# Designing a minibinder against a DUF3830 family protein

The target was a DUF3830 family protein.

Target sequence: MKYIVLKAREIGELKARLLTDKAPETCAKFWEALPLQVSLSTWGDELYGTIPVDIGAENPREEFEIGDIAYWLQGSGFCILYGRTPASTSDKPRLISPGNPLAKIEGDVSVFKGLRGLKLTVEREEE

Starting binder sequence: DKEELIEAIEEILDDLRDKVQEFRDALREASEEERRSVIVSFKRDVKGPIIPLKLAIDLLEQQ

Modelled complex:
Amino acid sequence: MKYIVLKAREIGELKARLLTDKAPETCAKFWEALPLQVSLSTWGDELYGTIPVDIGAENPREEFEIGDIAYWLQGSGFCILYGRTPASTSDKPRLISPGNPLAKIEGDVSVFKGLRGLKLTVEREEE
Amino acid sequence: DKEELIEAIEEILDDLRDKVQEFRDALREASEEERRSVIVSFKRDVKGPIIPLKLAIDLLEQQ
């Protein structure tokens, strides 16, 4: 199992498990690009930002589960999903357009609630 | 619905306003050598929010 660590002053440290079984090429390309500094914008209960990683469609969908991290295809984005977005049709997070599954946060995602943007470091957890 | 789209647009515009203010402050403090880097960073920071802004506005036009 491959893990990443999300680091910022506002949230401390959170671990996320790469969803290699759902999107192996997405996870591999993302892993090779780490570490990354990511500037994220808030959009409902989503934080998203463009990253310098070009990944094609792999098992794409618009709707995700709370705690998911997705790669947003149209925006080349790193997306943290912790509740309803303006695109949601239920209590589940929903991207404005399709994204690949990337990771699942292990921990309390309520730390993201109420943030107005976030500058985040993403690193490999080498174990 | 239409009100939810307007709220989504407003949220994006608030974020972009904050990014422009950060850009203005960064330019004020940048040396001549740093100025290009500050502009490149700003372009990167606004690239993401512009996409959902355009999509949300297009959805209003279809109503």

All structures were generated by a model and all effects on binding were predicted from them, so nothing here was measured.

## The middle of helix 2 and the start of helix 1

Trial 1 changed glycine 48 to leucine in helix 2 of the binder, and was predicted to destabilize the complex. Neither this variant nor the starting design could be placed reliably on the target, so no contacts explained the result. The starting design remained the current lead.

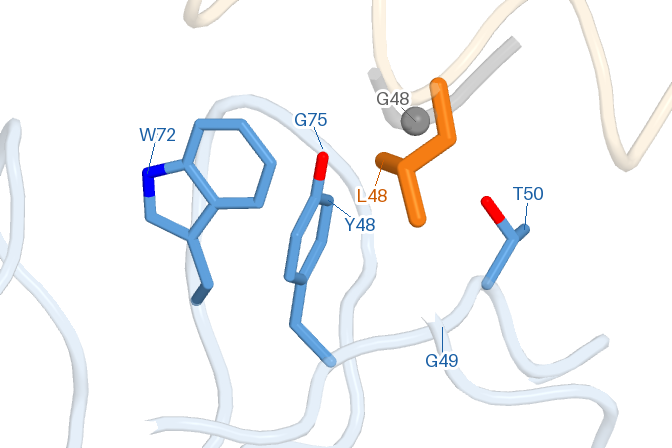
Binder glycine 48 to leucine, with the old residue in gray, the new side chain in orange and target residues, including Tyr48, Thr50 and Trp72, in blue. In every panel, a dashed line is a polar contact in that particular model; a bond that most other predictions lack is treated as absent in the text.

Trial 2 combined lysine 47 to glutamate with isoleucine 51 to arginine, both in helix 2. By the model, this variant was less likely to bind than the current lead. One replacement reversed a charge and the other put a charge in place of a hydrocarbon, but the binding geometry stayed uncertain and neither could be singled out.

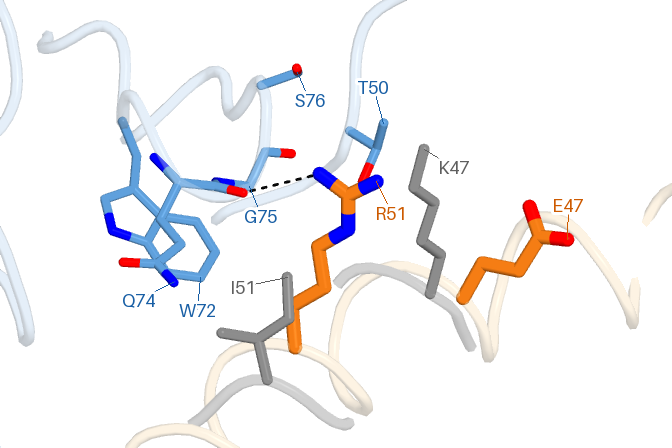
Binder lysine 47 to glutamate and isoleucine 51 to arginine, with target Thr50, Trp72 and Gln74.

In trial 3, alanine 8 to lysine in helix 1 accompanied isoleucine 51 to methionine, and the pair was predicted to destabilize the complex. Methionine kept position 51 hydrophobic, while lysine made position 8 long and charged. Again there was no dependable interface to interpret.

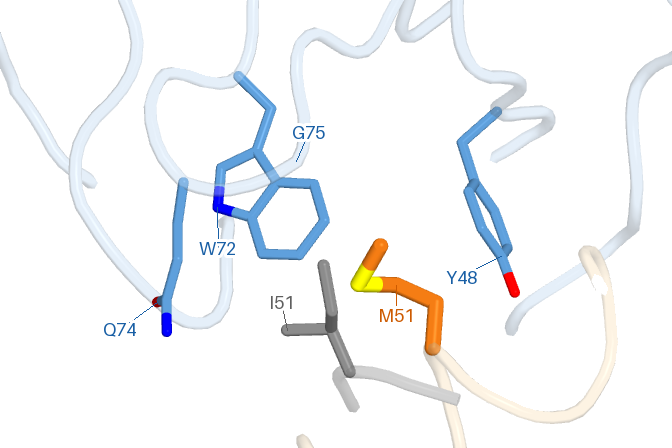
Binder isoleucine 51 to methionine, with target Tyr48, Trp72 and Gln74.

Trial 4 changed alanine 8 to glycine and glutamate 11 to alanine, both in helix 1. Together they were predicted to stabilize the complex, and this design became the current lead. The binder now took up a well-defined position, in which the backbone of Gly8 hydrogen-bonded to target Trp43 and Ala11 grazed the same residue. Smaller side chains may have let the helix approach the bulky indole ring, repaying glycine's usual cost to helix stability. Neither replacement was tested alone, so the gain belonged to the pair.

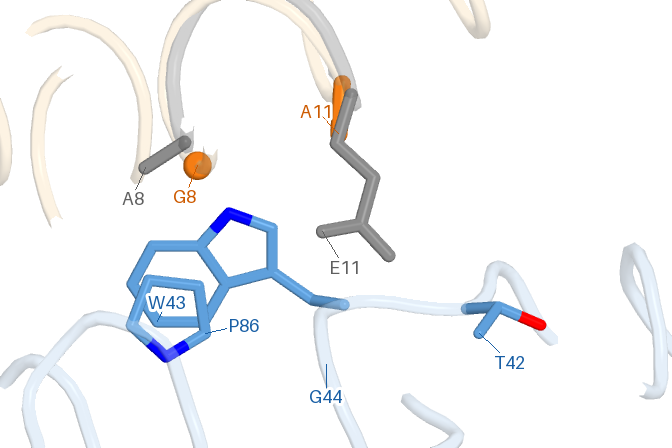
Binder alanine 8 to glycine and glutamate 11 to alanine, with target Thr42, Trp43, Gly44 and Pro86.

## The target loops around Pro86 and Ile96

Trial 5, leucine 55 to valine in helix 2, left the design less likely to bind, by the model. In the current lead, Leu55 rested against target Gln74 and Ile96, whereas the valine variant had no reliable placement. Valine is shorter, branches close to the backbone and suits helices less well, so it may have failed to span those residues.

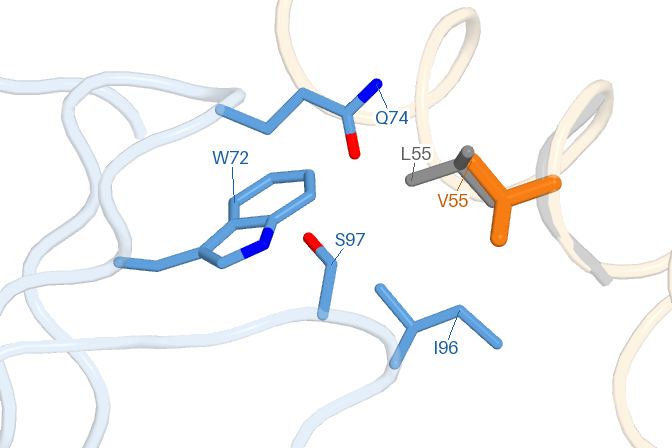
Binder leucine 55 to valine, with target Trp72, Gln74, Ile96 and Ser97.

Trial 6 changed leucine 5 to phenylalanine in helix 1 and was predicted to destabilize the complex. Leu5 had lain against target Pro86, but the ring met target Ala87 instead. On the other helix, binder Ile51 lost its contact with target Gln74, suggesting that the larger side chain had shifted the binder as a whole.

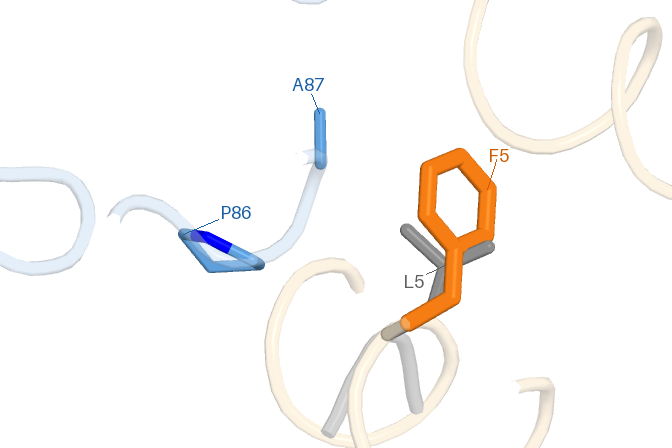
Binder leucine 5 to phenylalanine, with target Pro86 and Ala87.

Trial 7 paired isoleucine 9 to leucine in helix 1 with leucine 55 to phenylalanine. The model judged this variant far less likely to bind. Ile9 had only brushed target Trp43, while Leu55 had bridged target Gln74 and Ile96, and after the replacements the binder's position became uncertain. A rigid ring may have fitted poorly at position 55, although the change at position 9 could also have mattered.

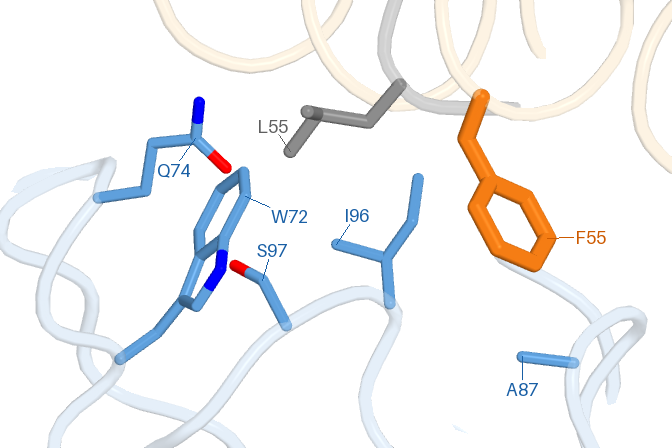
Binder leucine 55 to phenylalanine, with target Trp72, Gln74, Ala87 and Ile96.

Leucine 55 to valine returned in trial 8, alongside alanine 56 to glycine, and the combination was predicted to destabilize the complex. Binder Ala56 had lightly touched target Trp43 and Ile96. Removing its methyl group did not rescue the valine variant, which again lacked a clear binding geometry.

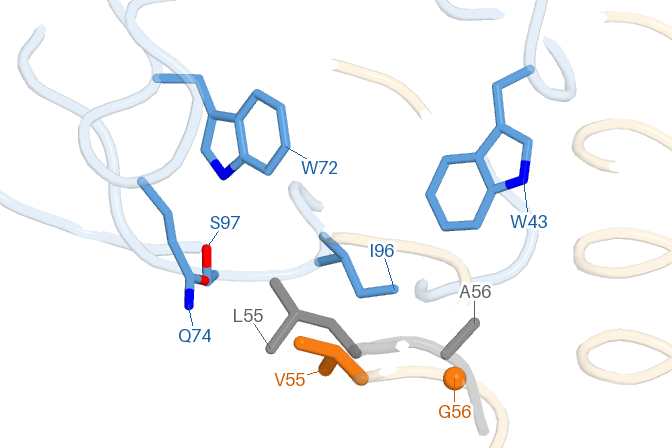
Binder leucine 55 to valine and alanine 56 to glycine, with target Trp43, Gln74 and Ile96.

Trial 9 changed leucine 5 to isoleucine, making the design less likely to bind, by the model. Where Leu5 had contacted target Pro86, the variant could no longer be positioned with confidence. Since both an isomer of leucine and the larger phenylalanine fell short, shape probably mattered here as well as hydrophobicity.

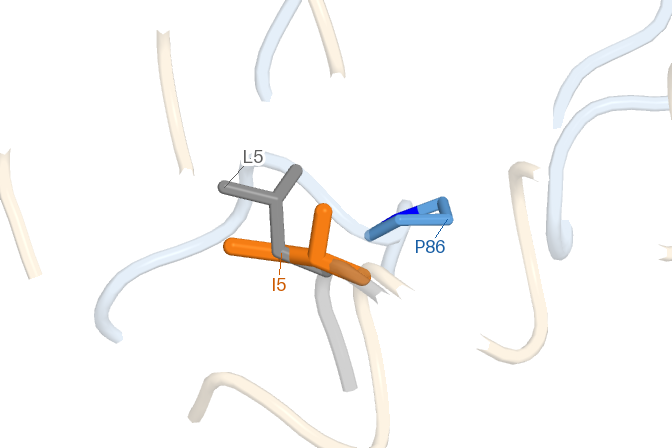
Binder leucine 5 to isoleucine, with target Pro86.

In trial 10, leucine 59 to phenylalanine, near the end of helix 2, was predicted to destabilize the complex. Leu59 had only skimmed target Ala87 and Ile96. The ring sat more fully against Ile96, but binder Ile51 lost contact with target Gln74, as in trial 6. Closer local packing apparently came at the expense of the fit elsewhere.

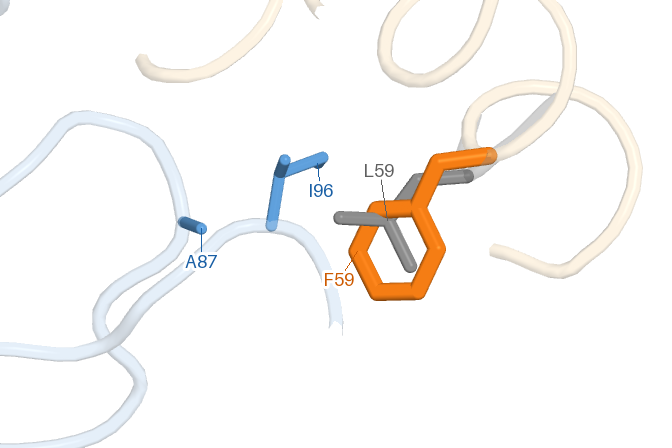
Binder leucine 59 to phenylalanine, with target Ala87 and Ile96.

## The polar edges near Ser41 and Ser97

Trial 11 changed lysine 19 to arginine in helix 1 and left the predicted stability of the complex essentially unchanged. Lys19 had hydrogen-bonded to target Ser41. Arginine's broader guanidinium group reached target Ser39 as well, and the backbone of binder Gly48 gained a hydrogen bond to target Thr50. Such bonds compete with water, which may explain why they added little. The current lead kept lysine.

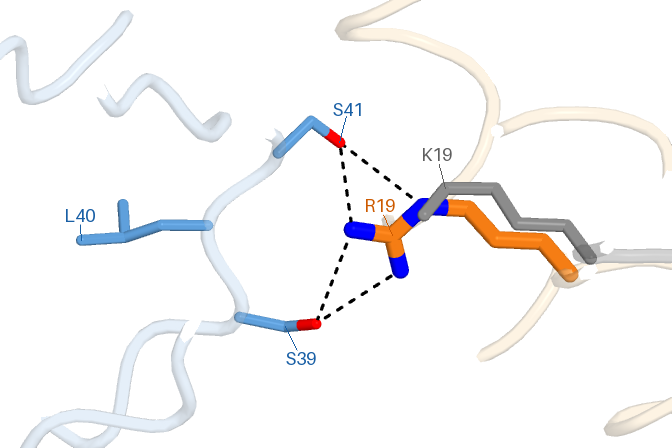
Binder lysine 19 to arginine, with target Ser39, Leu40 and Ser41.

Trial 12 combined leucine 55 to glutamine with leucine 59 to arginine. By the model, the variant was about as likely to bind as the current lead, and it was not carried forward. Gln55 preserved the packing against target Gln74 and Ile96 and added a hydrogen bond to target Ser97. Arg59, in place of a marginal contact, formed a salt bridge with target Glu62, lay against Ile96 and hydrogen-bonded to its backbone. The cost of stripping water from these polar side chains may have cancelled their new interactions.

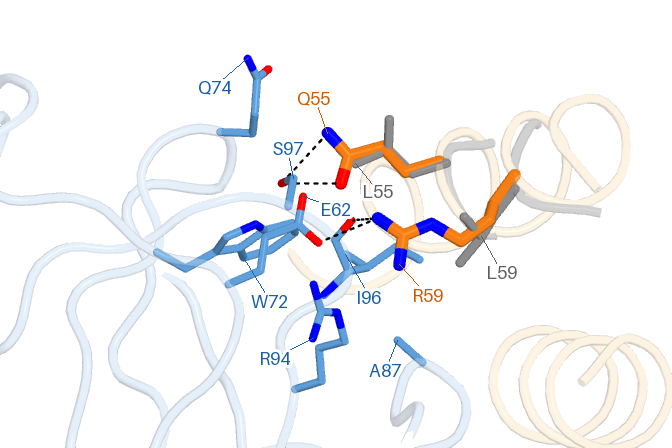
Binder leucine 55 to glutamine and leucine 59 to arginine, with target Glu62, Gln74, Ile96 and Ser97.

## The aromatic face of Trp43, Tyr48 and Trp72

Trial 13, alanine 56 to lysine in helix 2, was predicted to destabilize the complex severely. Ala56 had sat just within reach of target Trp43 and Ile96, and the lysine variant had no trustworthy placement. A long, charged side chain was probably hard to accommodate beside these hydrophobic residues.

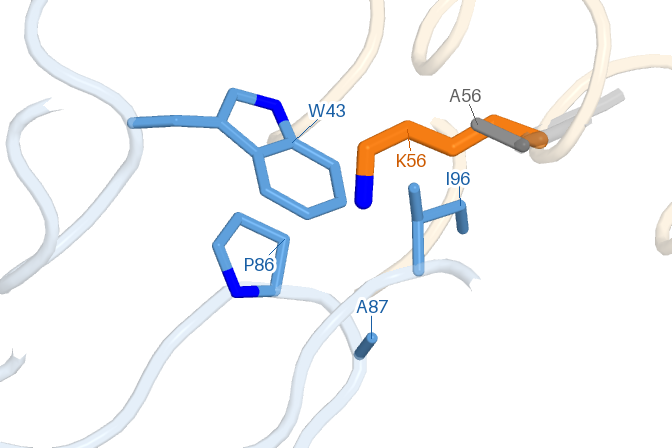
Binder alanine 56 to lysine, laid onto the earlier design's pose, with target Trp43, Pro86, Ala87 and Ile96.

Trial 14 changed proline 52 to glutamine in helix 2. This was predicted to stabilize the complex greatly, and the variant became the current lead. Binder Pro52 had contacted target Tyr48 and Trp72, and Gln52 kept both while extending to target Trp43 and Ile96. Nearby, the backbone of binder Gly48 gained a hydrogen bond to target Thr50, and binder Pro49 settled against target Tyr48.

Although glutamine is polar, its methylene groups and flat amide can lie against aromatic rings, so it plausibly filled this site better. It also restored the backbone NH that proline lacks, which may have relaxed the helix. The Thr50 bond alone was an unlikely explanation, since it had appeared in trial 11 without a predicted gain.

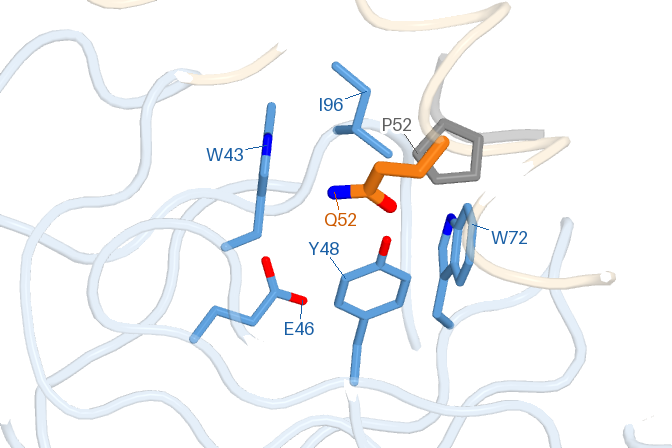
Binder proline 52 to glutamine, with target Trp43, Tyr48, Trp72 and Ile96.

Trial 15 joined proline 49 to glutamine with alanine 56 to threonine, both in helix 2. The result was less likely to bind than the current lead, by the model. Gln49 stayed against target Tyr48 and also touched and hydrogen-bonded to target Ser41, while binder Lys19 lost its own bond to that serine. Thr56 met target Trp43 more fully than alanine had, and binder Leu59 closed onto target Ile96. Gln49 may have displaced a useful partner of Ser41, though this trial could not separate the replacements.

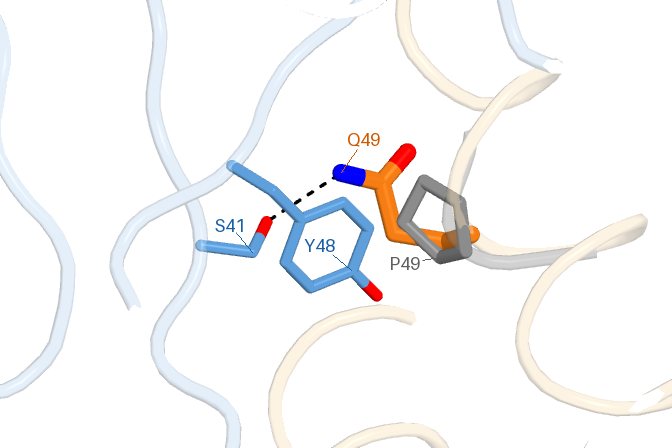
Binder proline 49 to glutamine, with target Ser41 and Tyr48.

In trial 16, aspartate 45 to tryptophan and proline 49 to isoleucine, both in helix 2, were predicted to destabilize the complex. Binder Asp45 had hardly reached target Ser39, whereas Trp45 hydrogen-bonded to target Ser41. Ile49 retained the contact with target Tyr48. Binder Lys19 switched from Ser41 to Ser39, binder Arg44 came against the target's Pro52, and binder Gly48 lost its bond to target Thr50. The new contacts seemingly did not repay the disruption of the old ones.

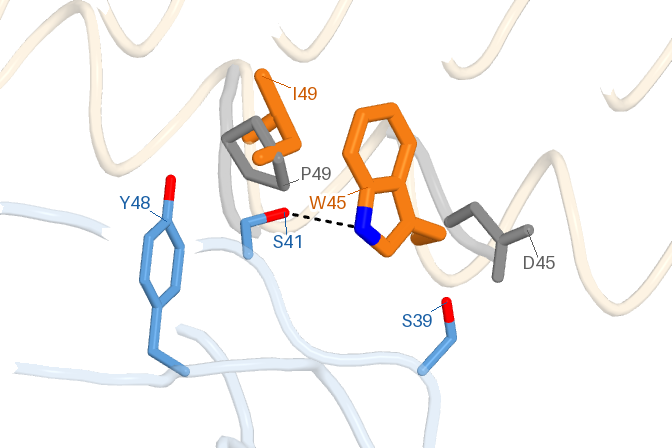
Binder aspartate 45 to tryptophan and proline 49 to isoleucine, with target Ser39, Ser41 and Tyr48.

Trial 17 paired isoleucine 50 to leucine in helix 2 with alanine 56 to threonine. Predicted stability stayed about the same, and neither replacement was kept. Binder position 50 had no consistent target contact before or after. Thr56 again leaned on target Trp43, and binder Leu59 on target Ile96. Threonine thus appeared tolerated, which pointed to Gln49 as the likelier liability in trial 15.

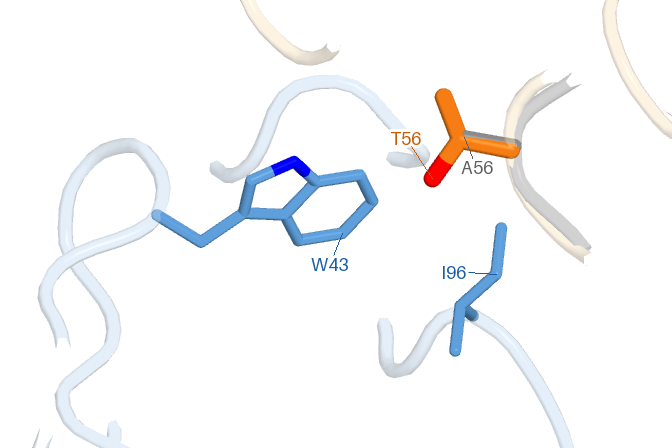
Binder alanine 56 to threonine, with target Trp43 and Ile96.

## The whole interface

The best design overall came from trial 14 and carried alanine 8 to glycine, glutamate 11 to alanine and proline 52 to glutamine. By the model, it was far more likely to bind than the starting design.

Final binder sequence: DKEELIEGIEAILDDLRDKVQEFRDALREASEEERRSVIVSFKRDVKGPIIQLKLAIDLLEQQ

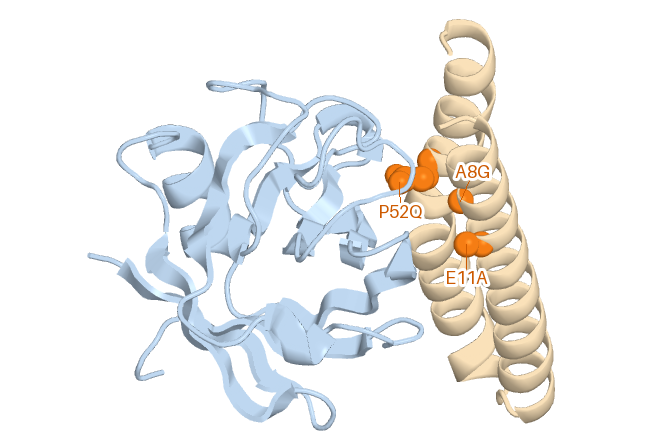
The final complex, with the target in pale blue, the binder in pale orange and the side chains that differ from the start as orange spheres.

In this confidently predicted interface, helix 1 engaged target Trp43 through Leu5, Ile12 and the backbone of Gly8. Binder Glu4 formed a salt bridge with target Arg84, and binder Asp15 and Lys19 hydrogen-bonded to target Ser41. Along helix 2, Gly48 bonded to target Thr50, Pro49 met target Tyr48, and Ile51 covered target Trp72 and Gln74. Gln52 lay among target Trp43, Tyr48, Trp72 and Ile96, Leu55 spanned target Gln74 and Ile96, and Leu59 reached target Ala87.

Most clearly, the predictions favored glutamine over proline at binder position 52, where it reached across the target's aromatic face. They also favored small residues at 8 and 11 as a pair, leucine at 5, and a compact alanine or threonine at 56. Leucines suited 55 and 59, although glutamine and arginine together did about as well. Keeping Gly48, Pro49 and Ile51 was favored on weaker evidence, drawn from uncertain placements or combined replacements. The predictions argued against lysine at 56, valine at 55, isoleucine at 5 and phenylalanine along the target's loops, and more generally against adding a contact at the cost of those already in place.